Researcher: The target is the KEOPS complex subunit Pcc1 from Halobacteriales: MSADTGGDADAPRRATVRTEHDDPALVAASVRPDNTESMRTEVADGAVVTTIERDDTGGLRATTDDYVVNVTVAEELAQLAERHTTRNQ

The starting minibinder is: MKYLEIEYFRGDRPILRAAYDAEATPEERAELLKESAEEVPVPEITVSEDGKSITYEFPDEKVTVEADVSVLGGFVRAFFEAVEAIEALQ

Predicted structure:
Amino acid sequence: MSADTGGDADAPRRATVRTEHDDPALVAASVRPDNTESMRTEVADGAVVTTIERDDTGGLRATTDDYVVNVTVAEELAQLAERHTTRNQ
Amino acid sequence: MKYLEIEYFRGDRPILRAAYDAEATPEERAELLKESAEEVPVPEITVSEDGKSITYEFPDEKVTVEADVSVLGGFVRAFFEAVEAIEALQ
Repeated sequence: MSADTGGDADAPRRATVRTEHDDPALVAASVRPDNTESMRTEVADGAVVTTIERDDTGGLRATTDDYVVNVTVAEELAQLAERHTTRNQ
Repeated sequence: MKYLEIEYFRGDRPILRAAYDAEATPEERAELLKESAEEVPVPEITVSEDGKSITYEFPDEKVTVEADVSVLGGFVRAFFEAVEAIEALQ
């Protein structure tokens, strides 16, 4: 009987990324168009939680790096929009 | 970005977890990393005094990654360097 390493070695590689925002619904809406089919983005309790799944760690890292850039830009734009709304009031 | 938490899984098995807080002092950053490690059965984590490296200590191995973890991009890079090193040893 061979050693059974196939289950762990073949398992998908997953990352969850949780970020906190003043307007998580806006941030989530801003990042979803850029998400690939390997990604799911949800809003929970003031946070945006994105789950990323890939076949290997290299692809996971690449997708996660891109996501972190996108969510950072989305948060920056959300903060800018808040300032303009507050200023105009 | 003020706060980011990331966790890596092989399938459903948690392997490594870390959190980033842009407003943390060096002392608070070190404590946040220790709390994250204690919640997941993964390595002890230490950050160098200058913030330019992070060390992951497993029972049989220690992995040190050069990255500026006080910046979000460096934090994420360090996280995945550790993930890739862990997986290369498996």

All structures and changes in binding here are computational predictions, not measurements.

What does Glu7→Gly / Leu72→His / Phe80→Asn do to the binder?

Modeller: Glu7 pairs its backbone with target Thr16, while the helical Leu72 and Phe80 cover target Val68 and Leu60, Arg61 and Thr64, respectively. The variant is predicted to bind worse. Gly7 keeps the pairing, and His72 and Asn80 hydrogen-bond to target Thr72 and Asp65, but these bonds probably cannot replace the lost nonpolar contact.

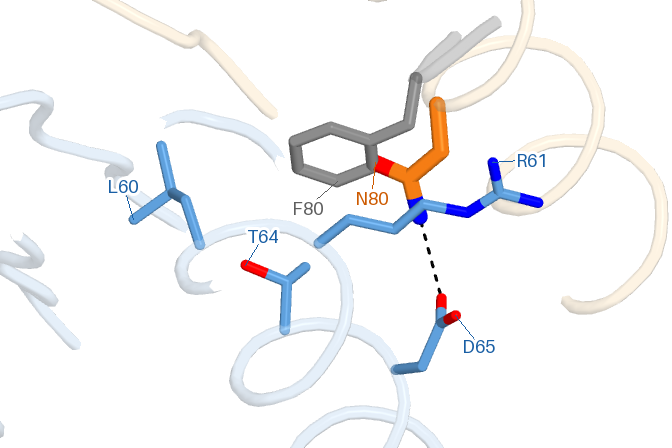
Phe80→Asn near target Leu60, Arg61, Thr64 and Asp65, with the old side chain gray, the new one orange and target residues blue. Throughout, dashed lines are the polar contacts of just the one model drawn; the description keeps to bonds found in a majority of the models.

Researcher: And Tyr3→Gln / Glu84→Gln / Glu87→Thr?

Modeller: Tyr3 rests against target Glu20, and the helical glutamates form salt bridges with target Arg61 and Arg13. By the model, this one is less likely to bind. Both glutamines only graze the target and Thr87 loses contact, suggesting that the ring, the charges or both are useful.

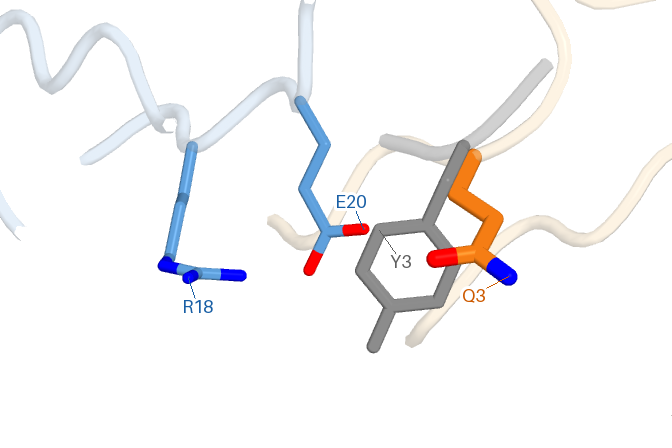
Tyr3→Gln beside target Arg18 and Glu20.

Researcher: What about Tyr3→Gly / Arg10→Ile / Phe80→Leu?

Modeller: Besides the two rings, this replaces an arginine touching target Asp8 and the like-charged Arg13. Predicted binding is worse. The binder shifts, Gly3 and Leu80 have little or no contact, and Leu4 leaves target Val17 and Val68. Ile10 removes a possible repulsion, which apparently does not compensate.

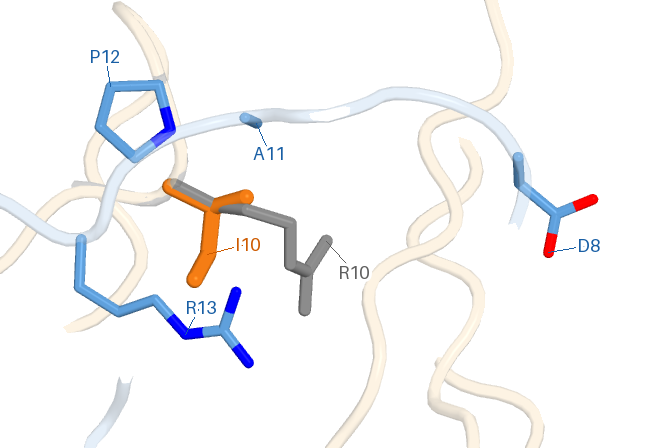
Arg10→Ile near target Asp8, Pro12 and Arg13.

Researcher: Suppose we take Glu7→Ala / Tyr8→Asn / Phe9→Ala / Leu72→Met.

Modeller: On the binder's first strand, Tyr8 reaches target Arg13, Thr57 and Leu60, and Phe9 lies along target Arg14. Glu7 and Leu72 meet target Thr16 and Val68. The variant is less likely to bind, by the model. Backbone pairing survives and Met72 still reaches Val68, but both rings' contacts vanish, as does binder Asp12's salt bridge. Backbone bonds alone seem insufficient.

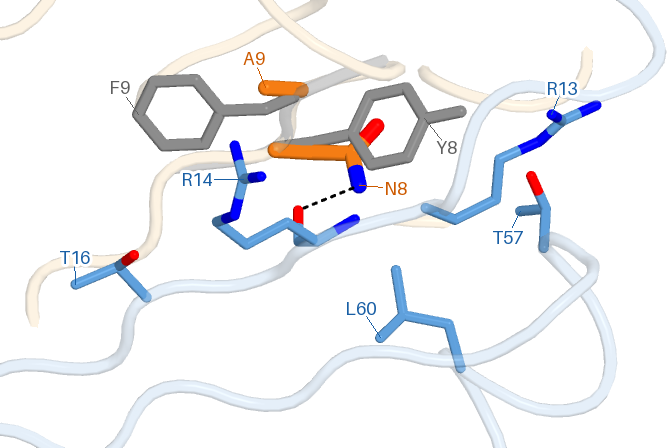
Tyr8→Asn and Phe9→Ala near target Arg13, Arg14, Thr57 and Leu60.

Researcher: How does Leu4→Glu / Phe9→Leu / Asp12→Tyr / Glu87→Gly fare?

Modeller: Leu4 sits among target Val17, Thr19 and Val68. Phe9 and the loop residue Asp12 hold target Arg14, and Glu87 pairs with target Arg13. It is predicted to bind far worse, with no reliable placement on the target. Putting a charge among valines while removing two salt-bridging acids is a plausible cause.

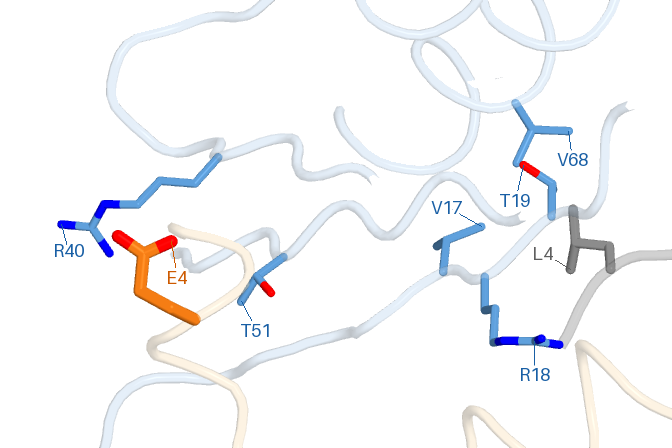
Leu4→Glu overlaid on the earlier pose, near target Val17, Thr19 and Val68.

Researcher: Next is Phe9→Tyr / Ala37→Ile / Glu49→Val / Gly73→Ser.

Modeller: Only Phe9 steadily touches the target, at Arg14. This variant is predicted to bind far better and becomes the working design. Tyr9 keeps the same contacts, and binder Tyr3 gains a backbone bond to target Glu20, extending the strand pairing, though Glu84 loses its salt bridge. The other swaps stay off the interface and might stabilize the fold, but none of the four can be credited individually.

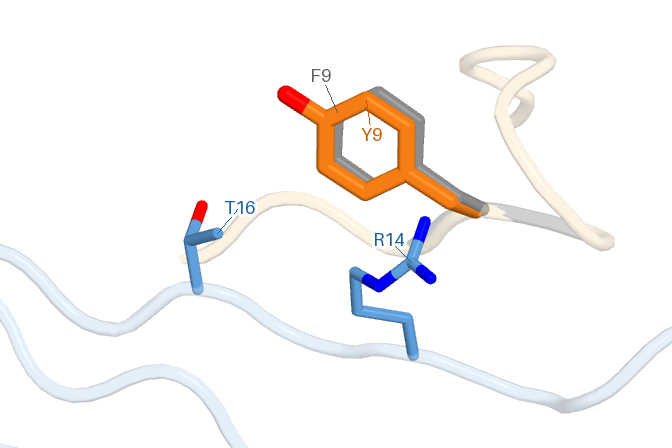
Phe9→Tyr beside target Arg14 and Thr16.

Researcher: From there, what about Met1→Ile / Glu5→Tyr / Leu72→Tyr / Val76→Ala?

Modeller: Met1 touches target Thr19, Thr72 and Glu75, Glu5 pairs its backbone with target Arg18, and Leu72 and Val76 cover target Val68. The model makes binding much less likely. Both tyrosines find contacts, but Ile1 loses Glu75 and Ala76 leaves Val68. Thinner cover on the target helix may hurt, as may losing an acid near Arg18.

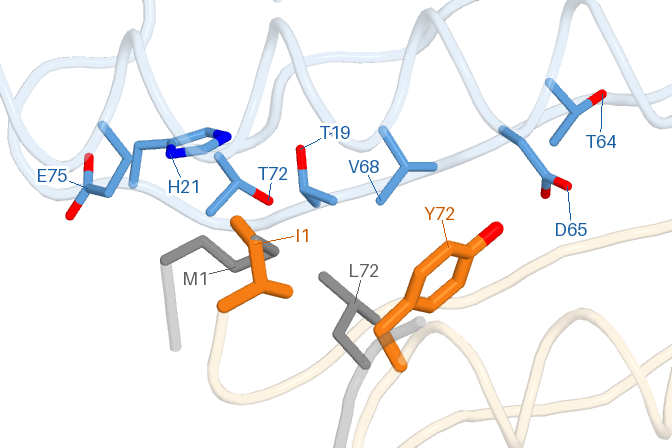
Met1→Ile and Leu72→Tyr near target Thr19, Val68, Thr72 and Glu75.

Researcher: And Tyr20→Phe / Tyr56→Leu / Val63→Pro?

Modeller: These two strand residues and one loop residue have no lasting target contact. The variant is predicted to bind better, so it is the new working design. The replacements also stay off the target, while binder Met1, Leu4 and Glu81 gain contact with target His21, Val68 and Arg61, and some other contacts fade. The effect is presumably indirect, through the binder's fold.

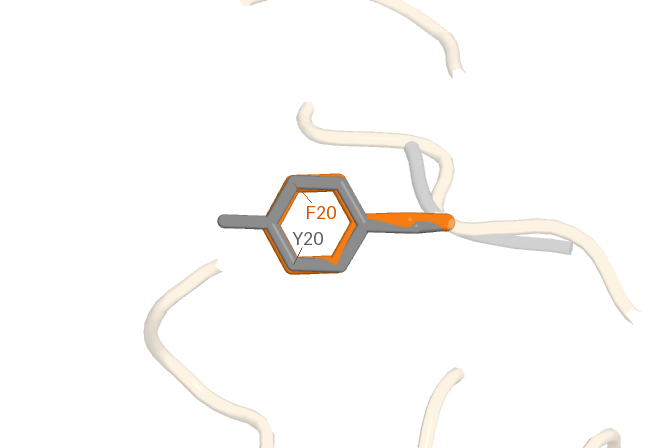
Tyr20→Phe, with no target residue close enough to draw.

Researcher: What happens with Glu5→Asp / Tyr8→Trp / Asp12→Leu?

Modeller: Glu5 pairs with target Arg18, Tyr8 spans the target's strand and helix, and Asp12 forms a salt bridge with target Arg14. Predicted binding is far worse, and the model cannot place the binder with confidence. The bulkier ring, the lost charge or aspartate's poor fit to strands could each contribute.

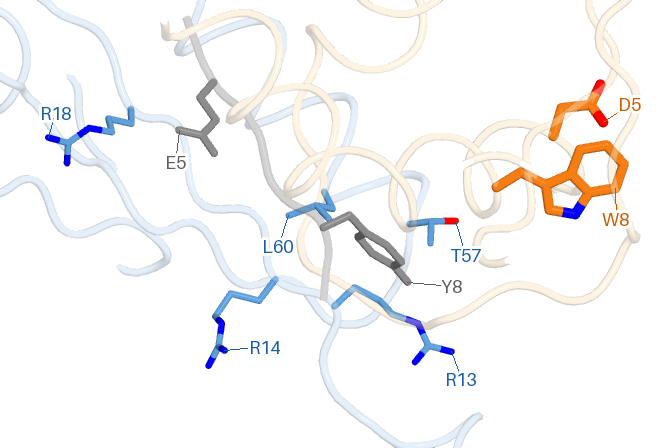
Tyr8→Trp and Glu5→Asp overlaid on the earlier pose, near target Arg13, Arg18 and Leu60.

Researcher: Consider Tyr3→Pro / Glu7→Ser / Tyr8→His / Arg10→Tyr.

Modeller: All lie on the first strand, meeting target Glu20, Thr16, the Thr57 and Leu60 patch, and Asp8, respectively. This is far less likely to bind, by the model. Proline has no amide hydrogen, which probably explains the lost backbone bond to Glu20. His8 no longer reaches the target helix, and Tyr10's hydrogen bond to target Arg13 does not rescue the variant.

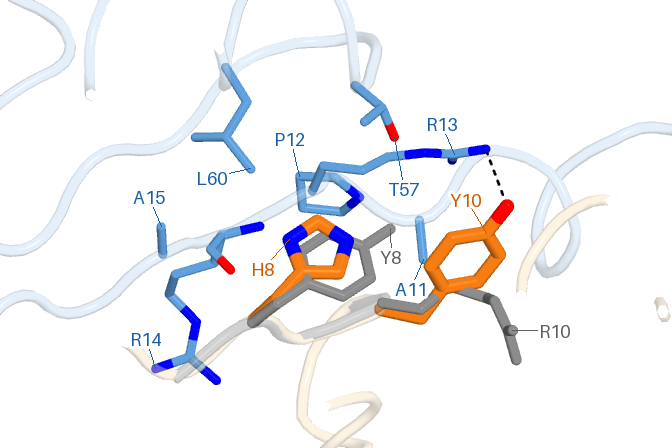
Arg10→Tyr and Tyr8→His near target Arg13, Arg14, Thr57 and Leu60.

Researcher: What of Tyr9→Ser / Arg10→Lys / Val47→Pro?

Modeller: Tyr9 lies along target Arg14, Arg10 touches target Asp8 and Arg13, and Val47 is on a strand away from the interface. The variant is predicted to bind much worse. Lys10 keeps arginine's contacts, but Ser9 retains only the backbone bond, and Tyr3 loses its own to target Glu20. I suspect the missing ring, or proline disrupting its strand.

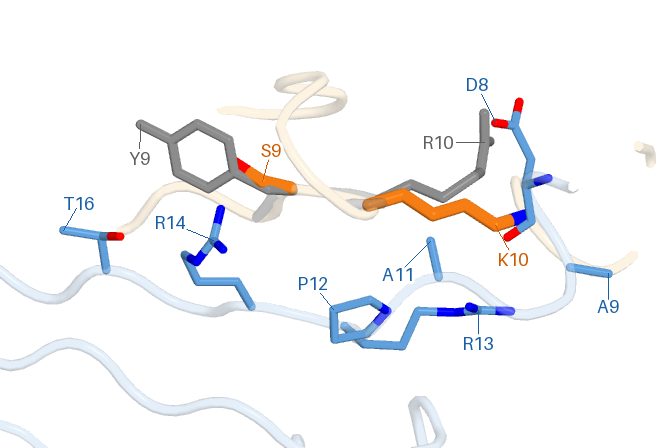
Arg10→Lys and Tyr9→Ser near target Asp8, Arg13 and Arg14.

Researcher: And Thr25→Ser / Glu39→Ala / Pro43→Ala / Pro59→Lys?

Modeller: Glu39 is helical, the others are in loops, and none holds the target. By the model, binding becomes less likely. Binder Glu81 loses some contact with target Arg61, but the interface offers little explanation. Removing two prolines might loosen the fold.

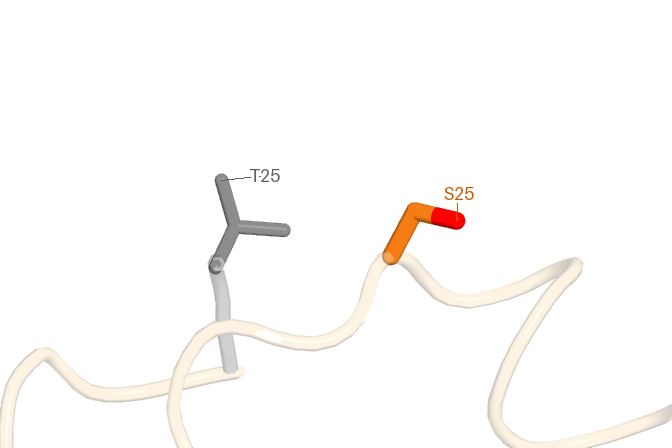
Thr25→Ser, with the old binder overlaid on the new pose and no target residue nearby.

Researcher: How about Lys2→Glu / Leu4→Ala / Phe80→Leu?

Modeller: Lys2 brushes target Asp22, Leu4 meets target Val17, Thr19 and Val68, and Phe80 covers target Leu60, Arg61 and Thr64. It is predicted to bind about as well, and the working design stays. Ala4 keeps only Thr19 and Leu80 keeps Arg61 and Thr64, while binder Arg13 gains a salt bridge to target Asp8. Smaller nonpolar residues seem tolerable here, so Leu80 may not explain the earlier setback.

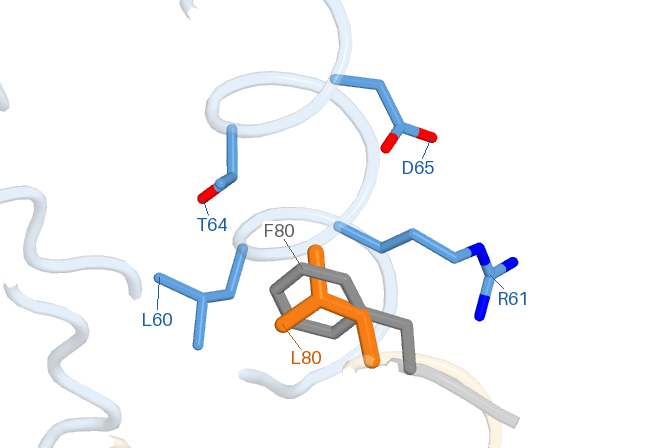
Phe80→Leu near target Leu60, Arg61 and Thr64.

Researcher: Then Arg10→Lys / Arg13→Glu / Val65→Ile / Leu72→Pro?

Modeller: Binder Arg13 and Val65 make no steady contact. Arg10 meets target Asp8 and Arg13, and Leu72 meets target Val68. This one is predicted to bind worse. Lys10 again preserves the contacts, but Pro72 leaves Val68 and may distort its own helix, making it the likeliest cause.

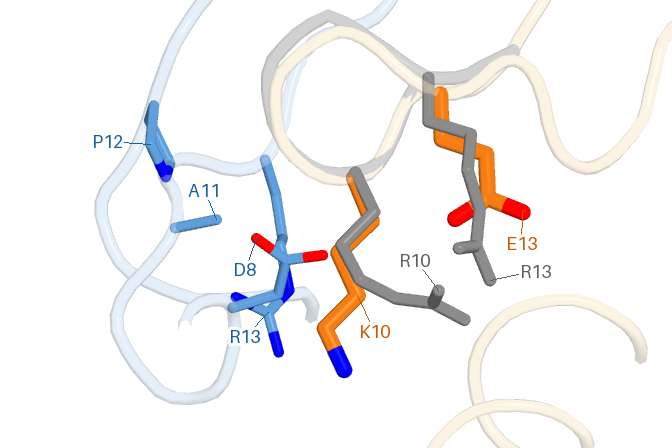
Arg10→Lys and Arg13→Glu near target Asp8, Pro12 and Arg13.

Researcher: What does Lys2→Tyr / Ile6→Val / Glu7→Gln / Phe80→Tyr give?

Modeller: The first three meet target Asp22 (lightly), Val17 and Thr16, and Phe80 lies on the target helix. The variant is about equally likely to bind, by the model, and is not carried forward. Tyr80 keeps the ring's contacts and adds a hydrogen bond to target Thr64, while Val6 only skims Val17. Small gains and losses may cancel.

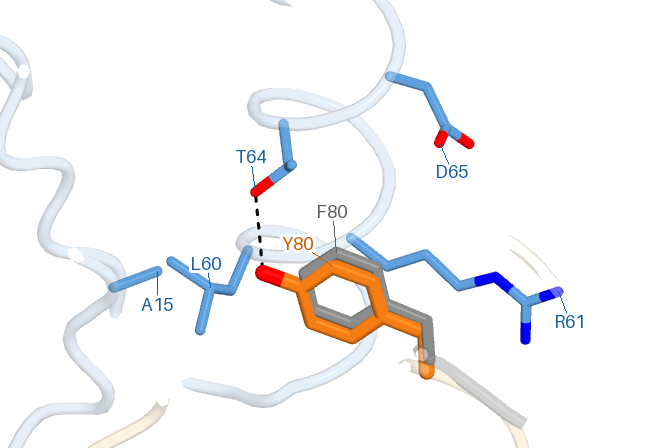
Phe80→Tyr near target Leu60, Arg61 and Thr64.

Researcher: And Tyr3→Arg / Glu5→Ser / Glu87→Pro?

Modeller: Tyr3 and Glu5 pair with target Glu20 and Arg18, and Glu87 engages target Arg13 and Thr57. Predicted binding gets far worse. The backbone bonds persist, but the ring contact goes and Pro87 holds nothing. Losing two acids and adding an arginine probably suits this arginine-rich surface poorly.

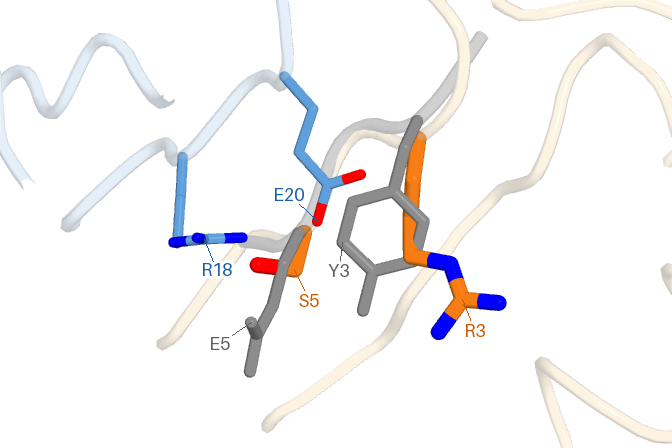
Tyr3→Arg and Glu5→Ser beside target Arg18 and Glu20.

Researcher: What about Glu5→Asn / Tyr8→Trp / Asp12→Glu / Glu87→Tyr?

Modeller: The acids meet target Arg18, Arg14 and Arg13, respectively, and Tyr8 touches target Arg13, Thr57 and Leu60. The model finds this much less likely to bind. Trp8 moves toward target Ala15 and Arg61, and binder Phe80 loses Leu60, possibly crowded out. Neither Glu12 nor Tyr87 forms a salt bridge, so side-chain length seems to matter alongside charge.

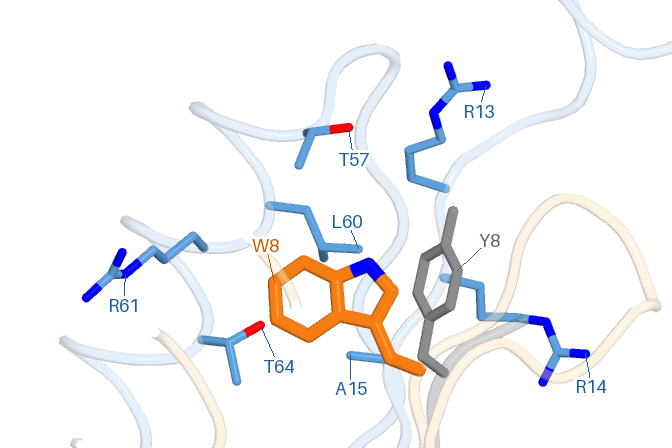
Tyr8→Trp near target Arg13, Ala15, Leu60 and Arg61.

Researcher: Which design comes out best?

Modeller: The working design, carrying Phe9→Tyr / Ala37→Ile / Glu49→Val / Gly73→Ser and Tyr20→Phe / Tyr56→Leu / Val63→Pro. It is predicted to bind far better than the start, with a confidently modelled interface. Its sequence is: MKYLEIEYYRGDRPILRAAFDAEATPEERAELLKESIEEVPVPEITVSVDGKSITLEFPDEKPTVEADVSVLSGFVRAFFEAVEAIEALQ

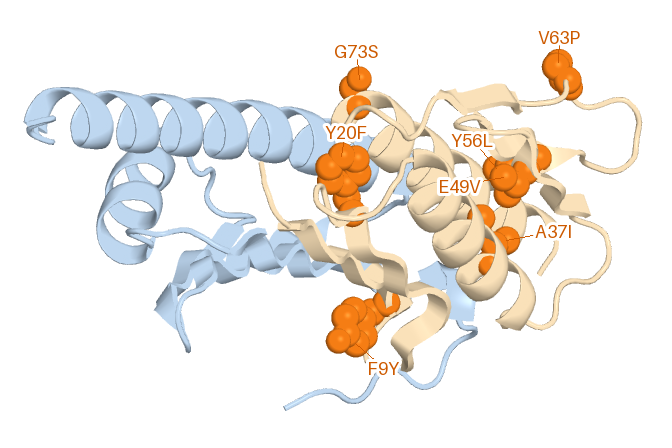
The final complex, with the target pale blue, the binder pale orange and changed side chains as orange spheres.

Researcher: So what does this target want from a binder?

Modeller: Swaps always came in groups, so single positions remain inferences. The predictions favor an unbroken binder strand whose residues 3, 5, 7 and 9 pair with target Glu20, Arg18, Thr16 and Arg14. They favor tyrosine at 3 and 8 and an aromatic ring at 9. Every variant replacing Glu5, Asp12 or Glu87 fares worse, which fits acids complementing the target's arginines, and binder Glu81 and Glu84 likewise pair with target Arg61.

Against the target helix, the predictions favor nonpolar Leu72 and Val76, with phenylalanine, tyrosine or leucine at 80. Positions 2, 6 and 7 tolerate some change, and residues away from the interface appear to matter too. The model argues against a charge at 4, resizing Tyr8, trading nonpolar cover for polar groups, and proline in the pairing strand or the contacting helix.